Scientist: Let's start with the surface this nanobody covers on its target, a bacterial DUF1801 domain-containing protein. What is it like? Here are the two sequences.

Target: MLELRELIFQTASAVEGAGEIQETLKWGEPAYLTTKTRAGTTVRIGWKANAPERYAMYFHCQTNLIDTFRTLFPDDLRFEGNRAIVFDVGESIPREALSRCVAAALTYHLRKRKGKKPKPRTSR
Starting nanobody: QVQLQESGGGLVQAGGSLRLSCAASGNISSFLRMGWYRQAPGKERELVAGIFWNGGTNYADSVKGRFTISRDNAKNTVYLQMNSLKPEDTAVYYCAVISEQPGREIKLYLYWGQGTQVTVSS

The two are predicted to dock like this:
């Protein structure tokens, strides 16, 4: 988890526009927010209450992020529902694929704003 | 490798208190989650309390307000303070730790203690 935690911070520092990450708690679990920039959505890490061998990275359910990740990383990552990348203990976590998912979450709103940039101005 | 040793169990009257300790070998800075689980005879093991690396805690509904998990990083030890004990709290209590192993890969491992008996008499 320290490497898993560091992956989140390193990803945030490497992407343009995410800015400083706030580590906080959601439902008693570690959560990561772009509070200052509001560039992204929350990333949360959690465990199943009675299955400690299973943990997940959670994303906001009203984004299309999990469906996007399922399309991009079908062989690298496992998914549950519309909000979770799921893992078992003992499983190697693919750093590159997961970092890309975290980056997408931390820049979610920023990327939507950039995709809506005004057309280039033409005076004629 | 992480080895866990629970202590502090025993027999106590209903309404009483116990403090469980779990001493861990290894580097507590690599511990992502430490927790207490319990298993009563004929029942499935259940979460009692957990503590995350950033100090976040969670509790089973049946123990909220009565039990408190904490840790002492200098001693590599996690504690469970159990107050207002009830007969239904009778179980073997297990310490569990989720830890990373060093390496290029991110891998998490789950380690269990051998358990300590808690018996709450009416």
């Amino acid at each position: 988890m320290l490497e898993l935690r560091e992956l989140i911070f390193q990803t945030a520092s490497a992407v343009e526009g995410a800015g400083e990450i706030q580590e906080t708690l959601k439902w008693g679990e570690p959560a990561y927010l772009t509070t200052k920039t509001r560039a992204g959505t929350t990333v949360r890490i959690g465990w199943k209450a009675n299955a400690p061998e299973r943990y997940a990275m959670y994303f906001h359910c009203q984004t299309n992020l999990i469906d996007t990740f399922r399309t991009l990383f079908p062989d690298d990552l496992r998914f549950e529902g519309n909000r979770a990348i799921v893992f078992d203990v003992g499983e190697s976590i693919p750093r590159e694929a997961l970092s890309r998912c975290v980056a997408a979450a931390l820049t979610y709103h920023l990327r939507k704003r950039k995709g809506k940039k005004p057309k280039p101005r033409t005076s004629r | 490798q992480v080895q866990l040793q629970e202590s502090g169990g025993g027999l106590v009257q209903a309404g009483g208190s116990l403090r469980l300790s779990c001493a861990a070998s290894g580097n507590i800075s690599s511990f992502l989650r430490m927790g207490w689980y319990r298993q009563a005879p004929g029942k499935e093991r259940e979460l009692v309390a957990g503590i995350f690396w950033n100090g976040g805690t969670n509790y089973a509904d049946s123990v909220k307000g009565r039990f408190t998990i904490s840790r002492d990083n200098a001693k590599n030890t996690v504690y469970l303070q159990m107050n207002s004990l009830k007969p239904e709290d009778t179980a073997v209590y297990y310490c569990a730790v989720i830890s990373e192993q060093p390496g290029r890969e991110i891998k998490l491992y789950l380690y269990w203690g051998q358990g300590t008996q808690v018996t709450v008499s009416s």

Colleague: It is mostly strands and loops, edged by helix residues. Target W47, P30, P52 and Y55 offer greasy and aromatic surface, with acidic E23, E29, E53 and E91 scattered around them. In the starting design, CDR2 residues F52, W53 and N54 cover the side around target P30. CDR3 runs along target residues 89 to 95, where binder I106 and L108 pair backbone to backbone with target I93 and G90. Poses and rankings alike come from a structure prediction model, and no experiment has tested them.

Scientist: Take F52E/R104W/K107S on the starting design, one substitution in CDR2 and two in CDR3. What happens?

Colleague: It ranks far worse, and the model loses any confident placement. Before, F52 packs on target G28, E29, P30 and W47, the backbone of R104 hydrogen-bonds to target R95, and K107 packs on target S92. A likely problem is E52, which puts a negative charge near target E29, but the three changes can't be separated. The starting design remains the working design.

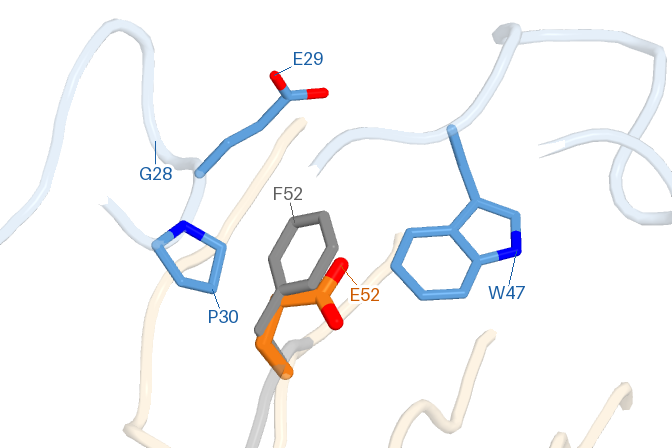
F52E laid onto the earlier design's pose, near target G28, E29, P30 and W47, with the old side chain gray, the new one orange and the target's residues blue. Here and below, any dashes link polar atoms that lie close in one sampled model; a bond that most other predictions lack is treated as absent in the text.

Scientist: And F52L alone, which keeps that position greasy?

Colleague: That is predicted to destabilize the complex severely, again with no confident pose. Here the blame does fall on one substitution. Leucine is apolar but has no aromatic ring, so it may cover target P30 and W47 less fully than phenylalanine does. F52 stays for now.

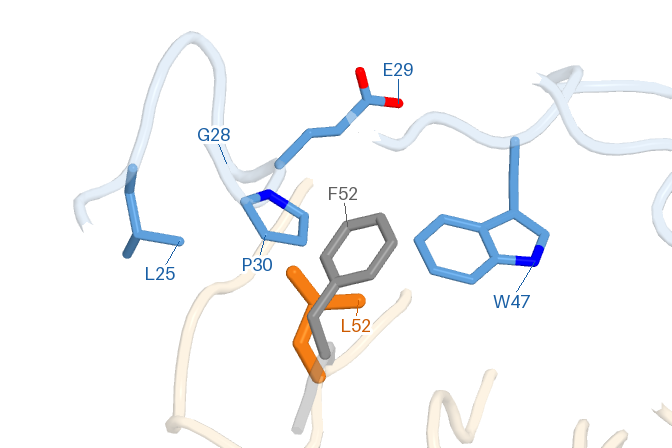
F52L beside target L25, G28, E29, P30 and W47.

Scientist: Next, W53Y/N54L in CDR2 with Q101S in CDR3?

Colleague: This one ranks better, and all three substitutions carry forward. W53 packs on target R5, P30 and I45 and hydrogen-bonds to target E23. Y53 keeps R5 and P30, adds L2, and hydrogen-bonds to target Y32 instead. N54 gives up its hydrogen bond to the backbone of target T24, while L54 packs on target E23, L25 and P30. Apolar leucine plausibly suits L25 and P30 better than polar asparagine. Position 101 has no steady target contact before or after, and the credit can't be divided.

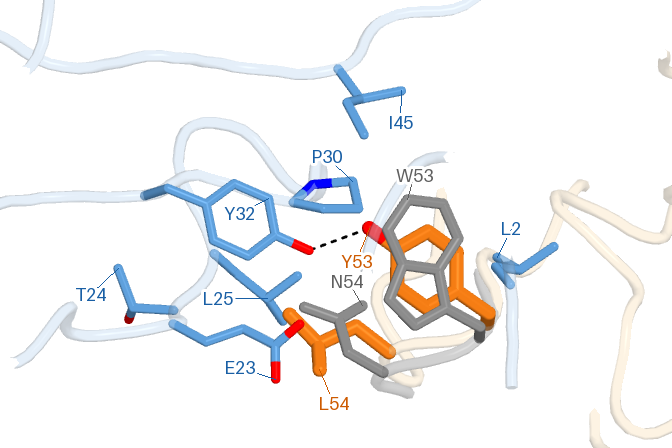
W53Y and N54L among target L2, E23, T24, L25, P30, Y32 and I45.

Scientist: On that working design, what about L32M/R33F in CDR1 and L110R in CDR3?

Colleague: Predicted binding weakens drastically, and the pose is lost. In the working design, L32 packs on target Y55, R33 on target W47, and L110 on target P52, E53 and V89. R110 could in principle attract target E53, but its charge may sit poorly against P52 and V89. With three changes at once, that is only a suggestion. None is kept.

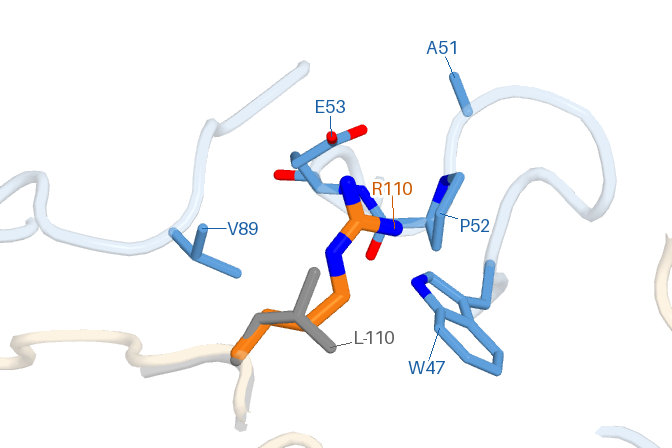
L110R laid onto the earlier design's pose, near target W47, A51, P52, E53 and V89.

Scientist: G56I, also in CDR2?

Colleague: It ranks far worse, and this single substitution is enough to cost the model its confident pose. G56 only grazes target L25 and G28, so little contact is there to lose. The likelier trouble is bulk: isoleucine adds a sizeable side chain where glycine has none. G56 stays.

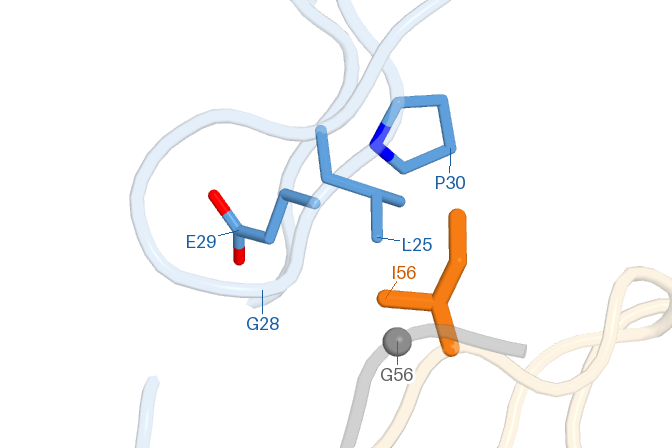
G56I near target L25, G28, E29 and P30.

Scientist: Then F31L in CDR1, L54K in CDR2 and I98W in CDR3, together?

Colleague: The trio is predicted to destabilize the complex badly, with no reliable placement. F31 makes only slight contact with target L2, I98 packs on target W47, and L54 packs on target E23, L25 and P30. Lysine could be drawn to E23, yet its charge may be a poor match for L25 and P30. The design doesn't isolate that effect, and the working design is unchanged.

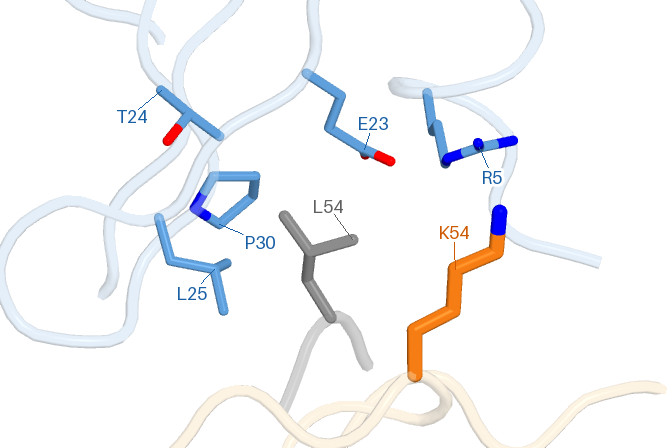
L54K near target R5, E23, T24, L25 and P30.

Scientist: R33K alone, keeping the positive charge in CDR1?

Colleague: It ranks worse, though this time the pose survives. K33 still packs on target W47, as R33 does. Elsewhere, L32 picks up target L2 and F52 picks up target G28. The contacts therefore don't explain the drop. R33 is retained.

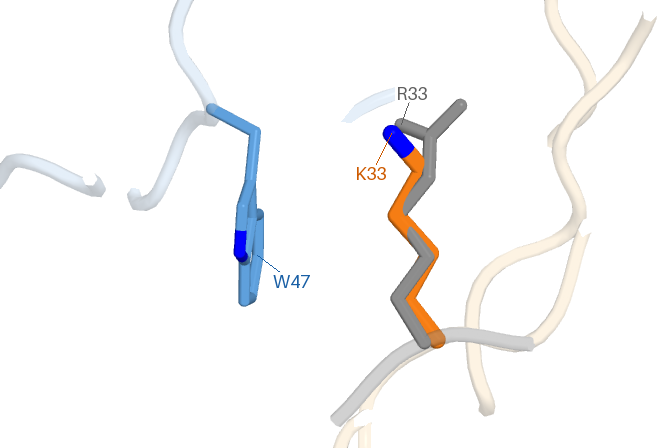
R33K beside target W47.

Scientist: F52L again, now with E105Y and L110F in CDR3?

Colleague: This combination is predicted to strengthen binding, and it becomes the working design. L52 keeps target P30 and W47 but loses E29. E105 hydrogen-bonds to target S92, whereas Y105 packs on S92, I93 and P94, probably because its aromatic ring offers more surface. F110 keeps E53 and V89 but not P52. Nearby, R33 gains hydrogen bonds to target Y55 and to the backbone of P52, while the backbone hydrogen bond from R104 to target R95 drops out. F52L fails alone on the starting design, so its value may depend on the residues around it. No single change earns the credit.

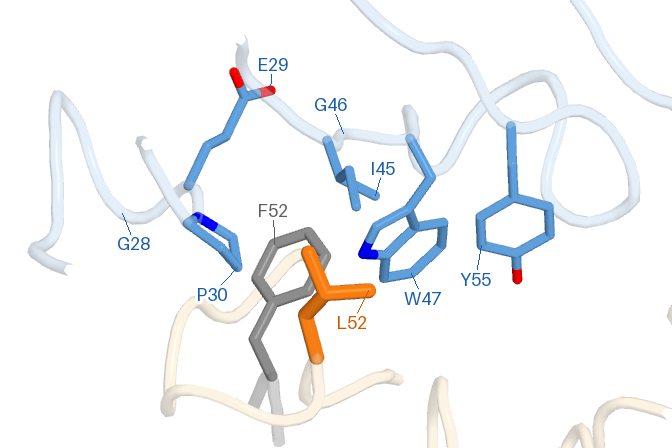
F52L near target G28, E29, P30, I45, G46, W47 and Y55.

Scientist: With R33 now making those contacts, what does R33K do?

Colleague: It ranks far worse, and the confident pose disappears. R33 packs on target W47 and Y55, and hydrogen-bonds to Y55 and to the backbone of P52. Lysine has the same charge but fewer hydrogen-bonding groups, so it may not hold all of that together. The penalty is larger than before, when R33 had no such bonds to lose. Arginine stays.

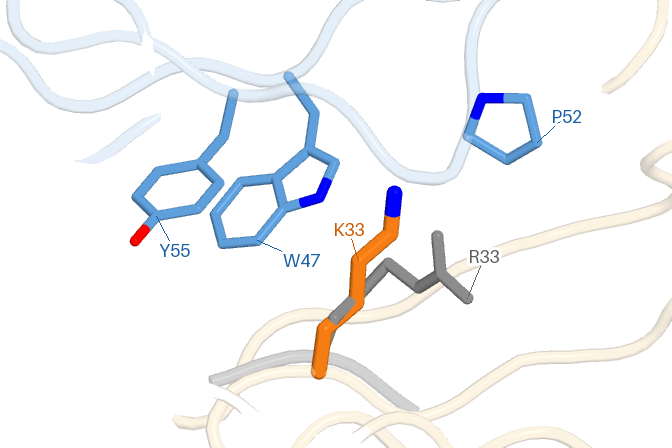
R33K near target W47, P52 and Y55.

Scientist: What about R33K joined by L32F in CDR1 and N58A in CDR2?

Colleague: Predicted binding is much weaker, even though the model still places the binder. F32 keeps target Y55 and adds L4 and I45. K33 keeps W47, Y55 and the hydrogen bond to Y55, but loses the one to the backbone of P52. A58 keeps packing on W47 and loses both A49 and the hydrogen bond to W47's backbone. The extra contacts at 32 don't rescue the design. R33K is costly alone and probably contributes, but the other two remain unresolved. Nothing carries over.

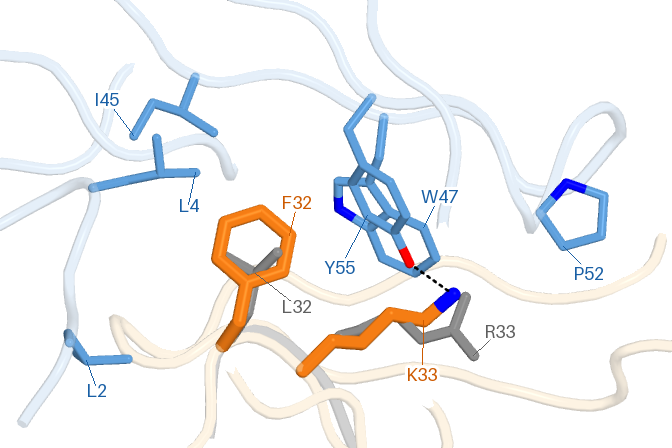
R33K and L32F near target L2, L4, I45, W47, P52 and Y55.

Scientist: And R33K/N58A with R104P in CDR3?

Colleague: Also far worse, this time without a confident pose. Besides the R33 contacts, the working design has R104 paired backbone to backbone with target R95. Proline restricts the backbone and may disturb that pairing, though R33K is already harmful alone. The working design stands.

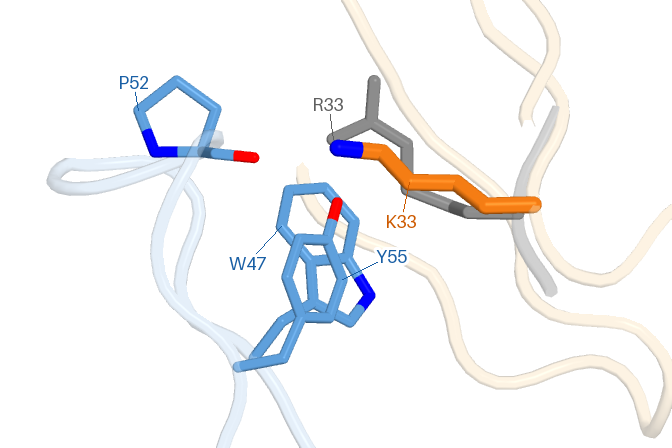
R33K laid onto the earlier design's pose, near target W47, P52 and Y55.

Scientist: S30R in CDR1, with Y105S and I106L in CDR3?

Colleague: The complex is predicted to be strongly destabilized, and its placement is lost. S30 barely meets target M1 and L2. Y105 packs on target S92, I93 and P94, and I106 on E3, I93 and R95. Serine is much smaller than tyrosine and has no ring, so lost packing at 105 is one plausible cause among the three. All are dropped.

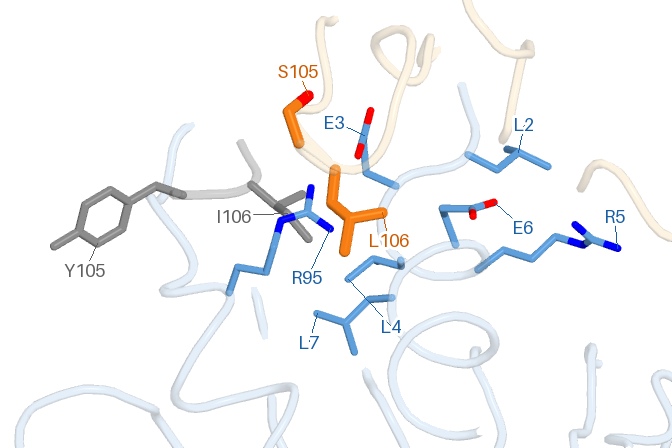
I106L and Y105S laid onto the earlier design's pose, near target L2, E3, L4, R5, E6, L7 and R95.

Scientist: R33A, with I51P in CDR2 and L108W in CDR3?

Colleague: It ranks far worse, with no dependable pose. Alanine can't replace R33's charge or its side-chain hydrogen bonds, which is a reasonable partial explanation. I51 has only light contact with target W47. L108 packs on target Y55 and V89 and pairs with G90 through the backbone. The separate effects of P51 and W108 are unknown, and the working design keeps all three original residues.

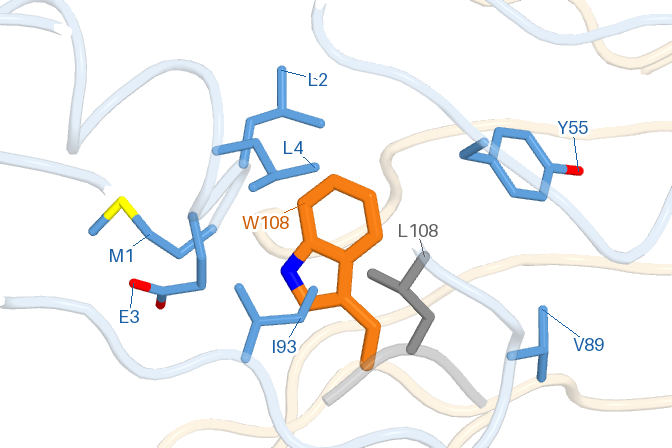
L108W laid onto the earlier design's pose, near target M1, L2, E3, L4, Y55, V89 and I93.

Scientist: S30N/I51T/G103P, spread over the three CDRs?

Colleague: Predicted binding drops sharply, and no confident pose remains. S30 and I51 touch the target only lightly, but the backbone of G103 hydrogen-bonds to target R95. Rigid proline may interfere there, although the grouping prevents a firm verdict. None is adopted.

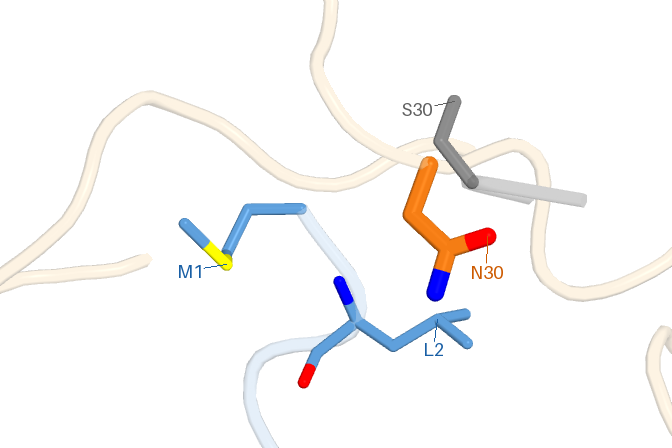
S30N laid onto the earlier design's pose, near target M1 and L2.

Scientist: N58A by itself?

Colleague: It ranks better and joins the working design. N58 hydrogen-bonds to the backbone of target W47 and packs on W47 and A49, while A58 packs on W47 alone. Fewer contacts don't explain a gain. Perhaps a small, apolar side chain simply sits more easily against W47 than polar asparagine does.

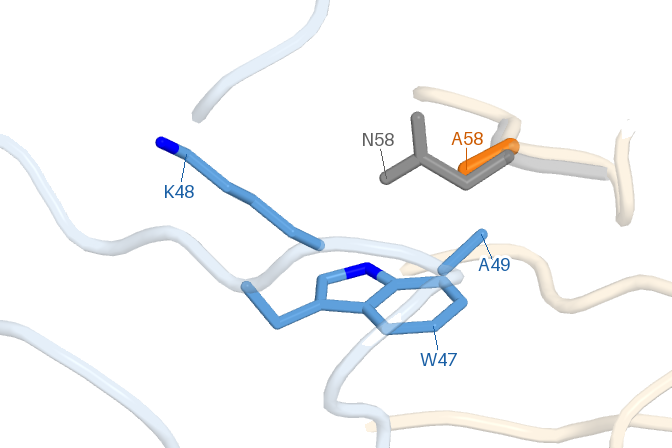
N58A near target W47, K48 and A49.

Scientist: From there, L52V/Y53L in CDR2 and I106R in CDR3?

Colleague: This ranks far worse and loses its confident pose. L52 packs on target P30 and W47. Y53 covers L2, R5 and P30 and hydrogen-bonds to Y32, which leucine's side chain can't do. I106 sits against E3, L4, I93 and R95, so R106 would also bring positive charge close to target R95. Any of these could matter, and the working design is untouched.

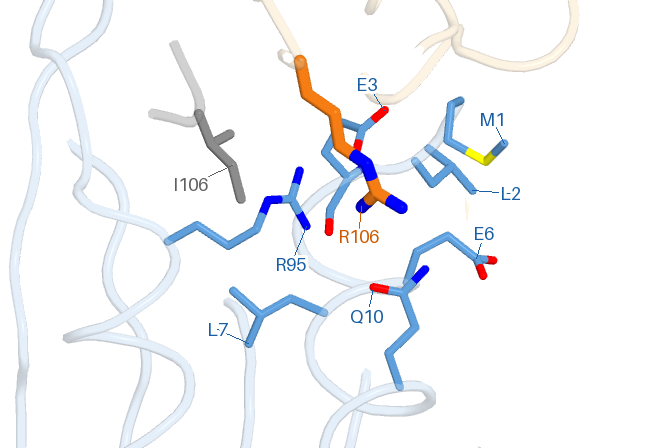
I106R laid onto the earlier design's pose, near target M1, L2, E3, E6, L7, Q10 and R95.

Scientist: And L52F/A58G in CDR2 with Y105D in CDR3?

Colleague: The complex is predicted to be far less stable, with no trustworthy pose. L52 and A58 both pack on target W47, and Y105 covers S92, I93 and P94. Aspartate is small and charged, so it can't supply tyrosine's aromatic packing. Which change does the damage is unresolved, and all three are rejected.

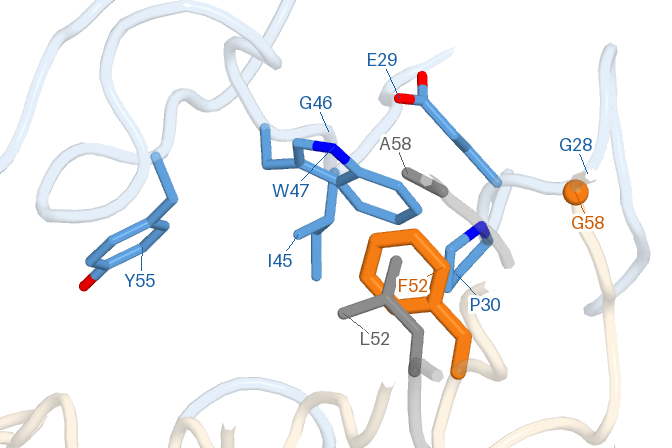
L52F and A58G near target G28, E29, P30, I45, G46, W47 and Y55.

Scientist: Which design comes out on top, then?

Colleague: The one completed by N58A. It carries F52L/W53Y/N54L/N58A/Q101S/E105Y/L110F and ranks far better than the starting design.

Final nanobody: QVQLQESGGGLVQAGGSLRLSCAASGNISSFLRMGWYRQAPGKERELVAGILYLGGTAYADSVKGRFTISRDNAKNTVYLQMNSLKPEDTAVYYCAVISESPGRYIKLYFYWGQGTQVTVSS

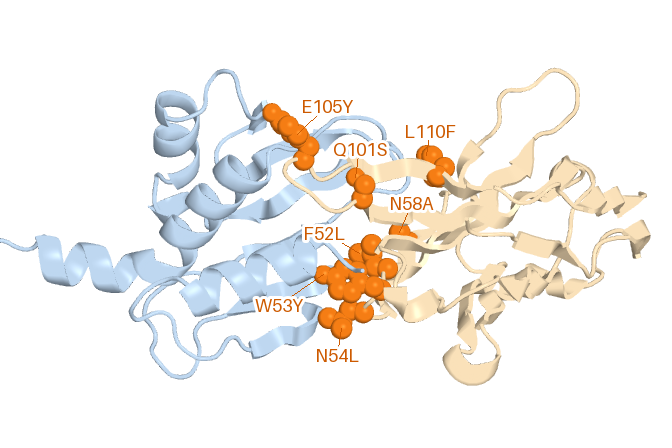
The whole final complex, with the target pale blue, the binder pale orange, and the side chains that differ from the start shown as orange spheres.

Scientist: So what does this target want from a binder?

Colleague: The predictions favor arginine at 33, facing target W47, P52 and Y55. Lysine alone ranks lower on two backgrounds, so positive charge by itself isn't enough.

In CDR2, they favor apolar L52 on P30 and W47, Y53 by L2, R5 and Y32, and L54 by L25 and P30. These arrived in groups, and L52 fails alone on the starting design, so test them in context. Position 56 favors glycine over isoleucine, and 58 favors alanine over asparagine, both shown by single substitutions.

In CDR3, the favored design has Y105 over S92 to P94 and F110 by E53 and V89. It keeps I106 and L108 apolar, while 104, 106 and 108 pair with the target's backbone. Be wary of charge at 52, 54, 106 or 110, and of proline at 103 or 104. Those warnings come from grouped substitutions, so they are cautions, not rules. Nor is a longer contact list a safe guide: N58A loses contacts and still ranks better.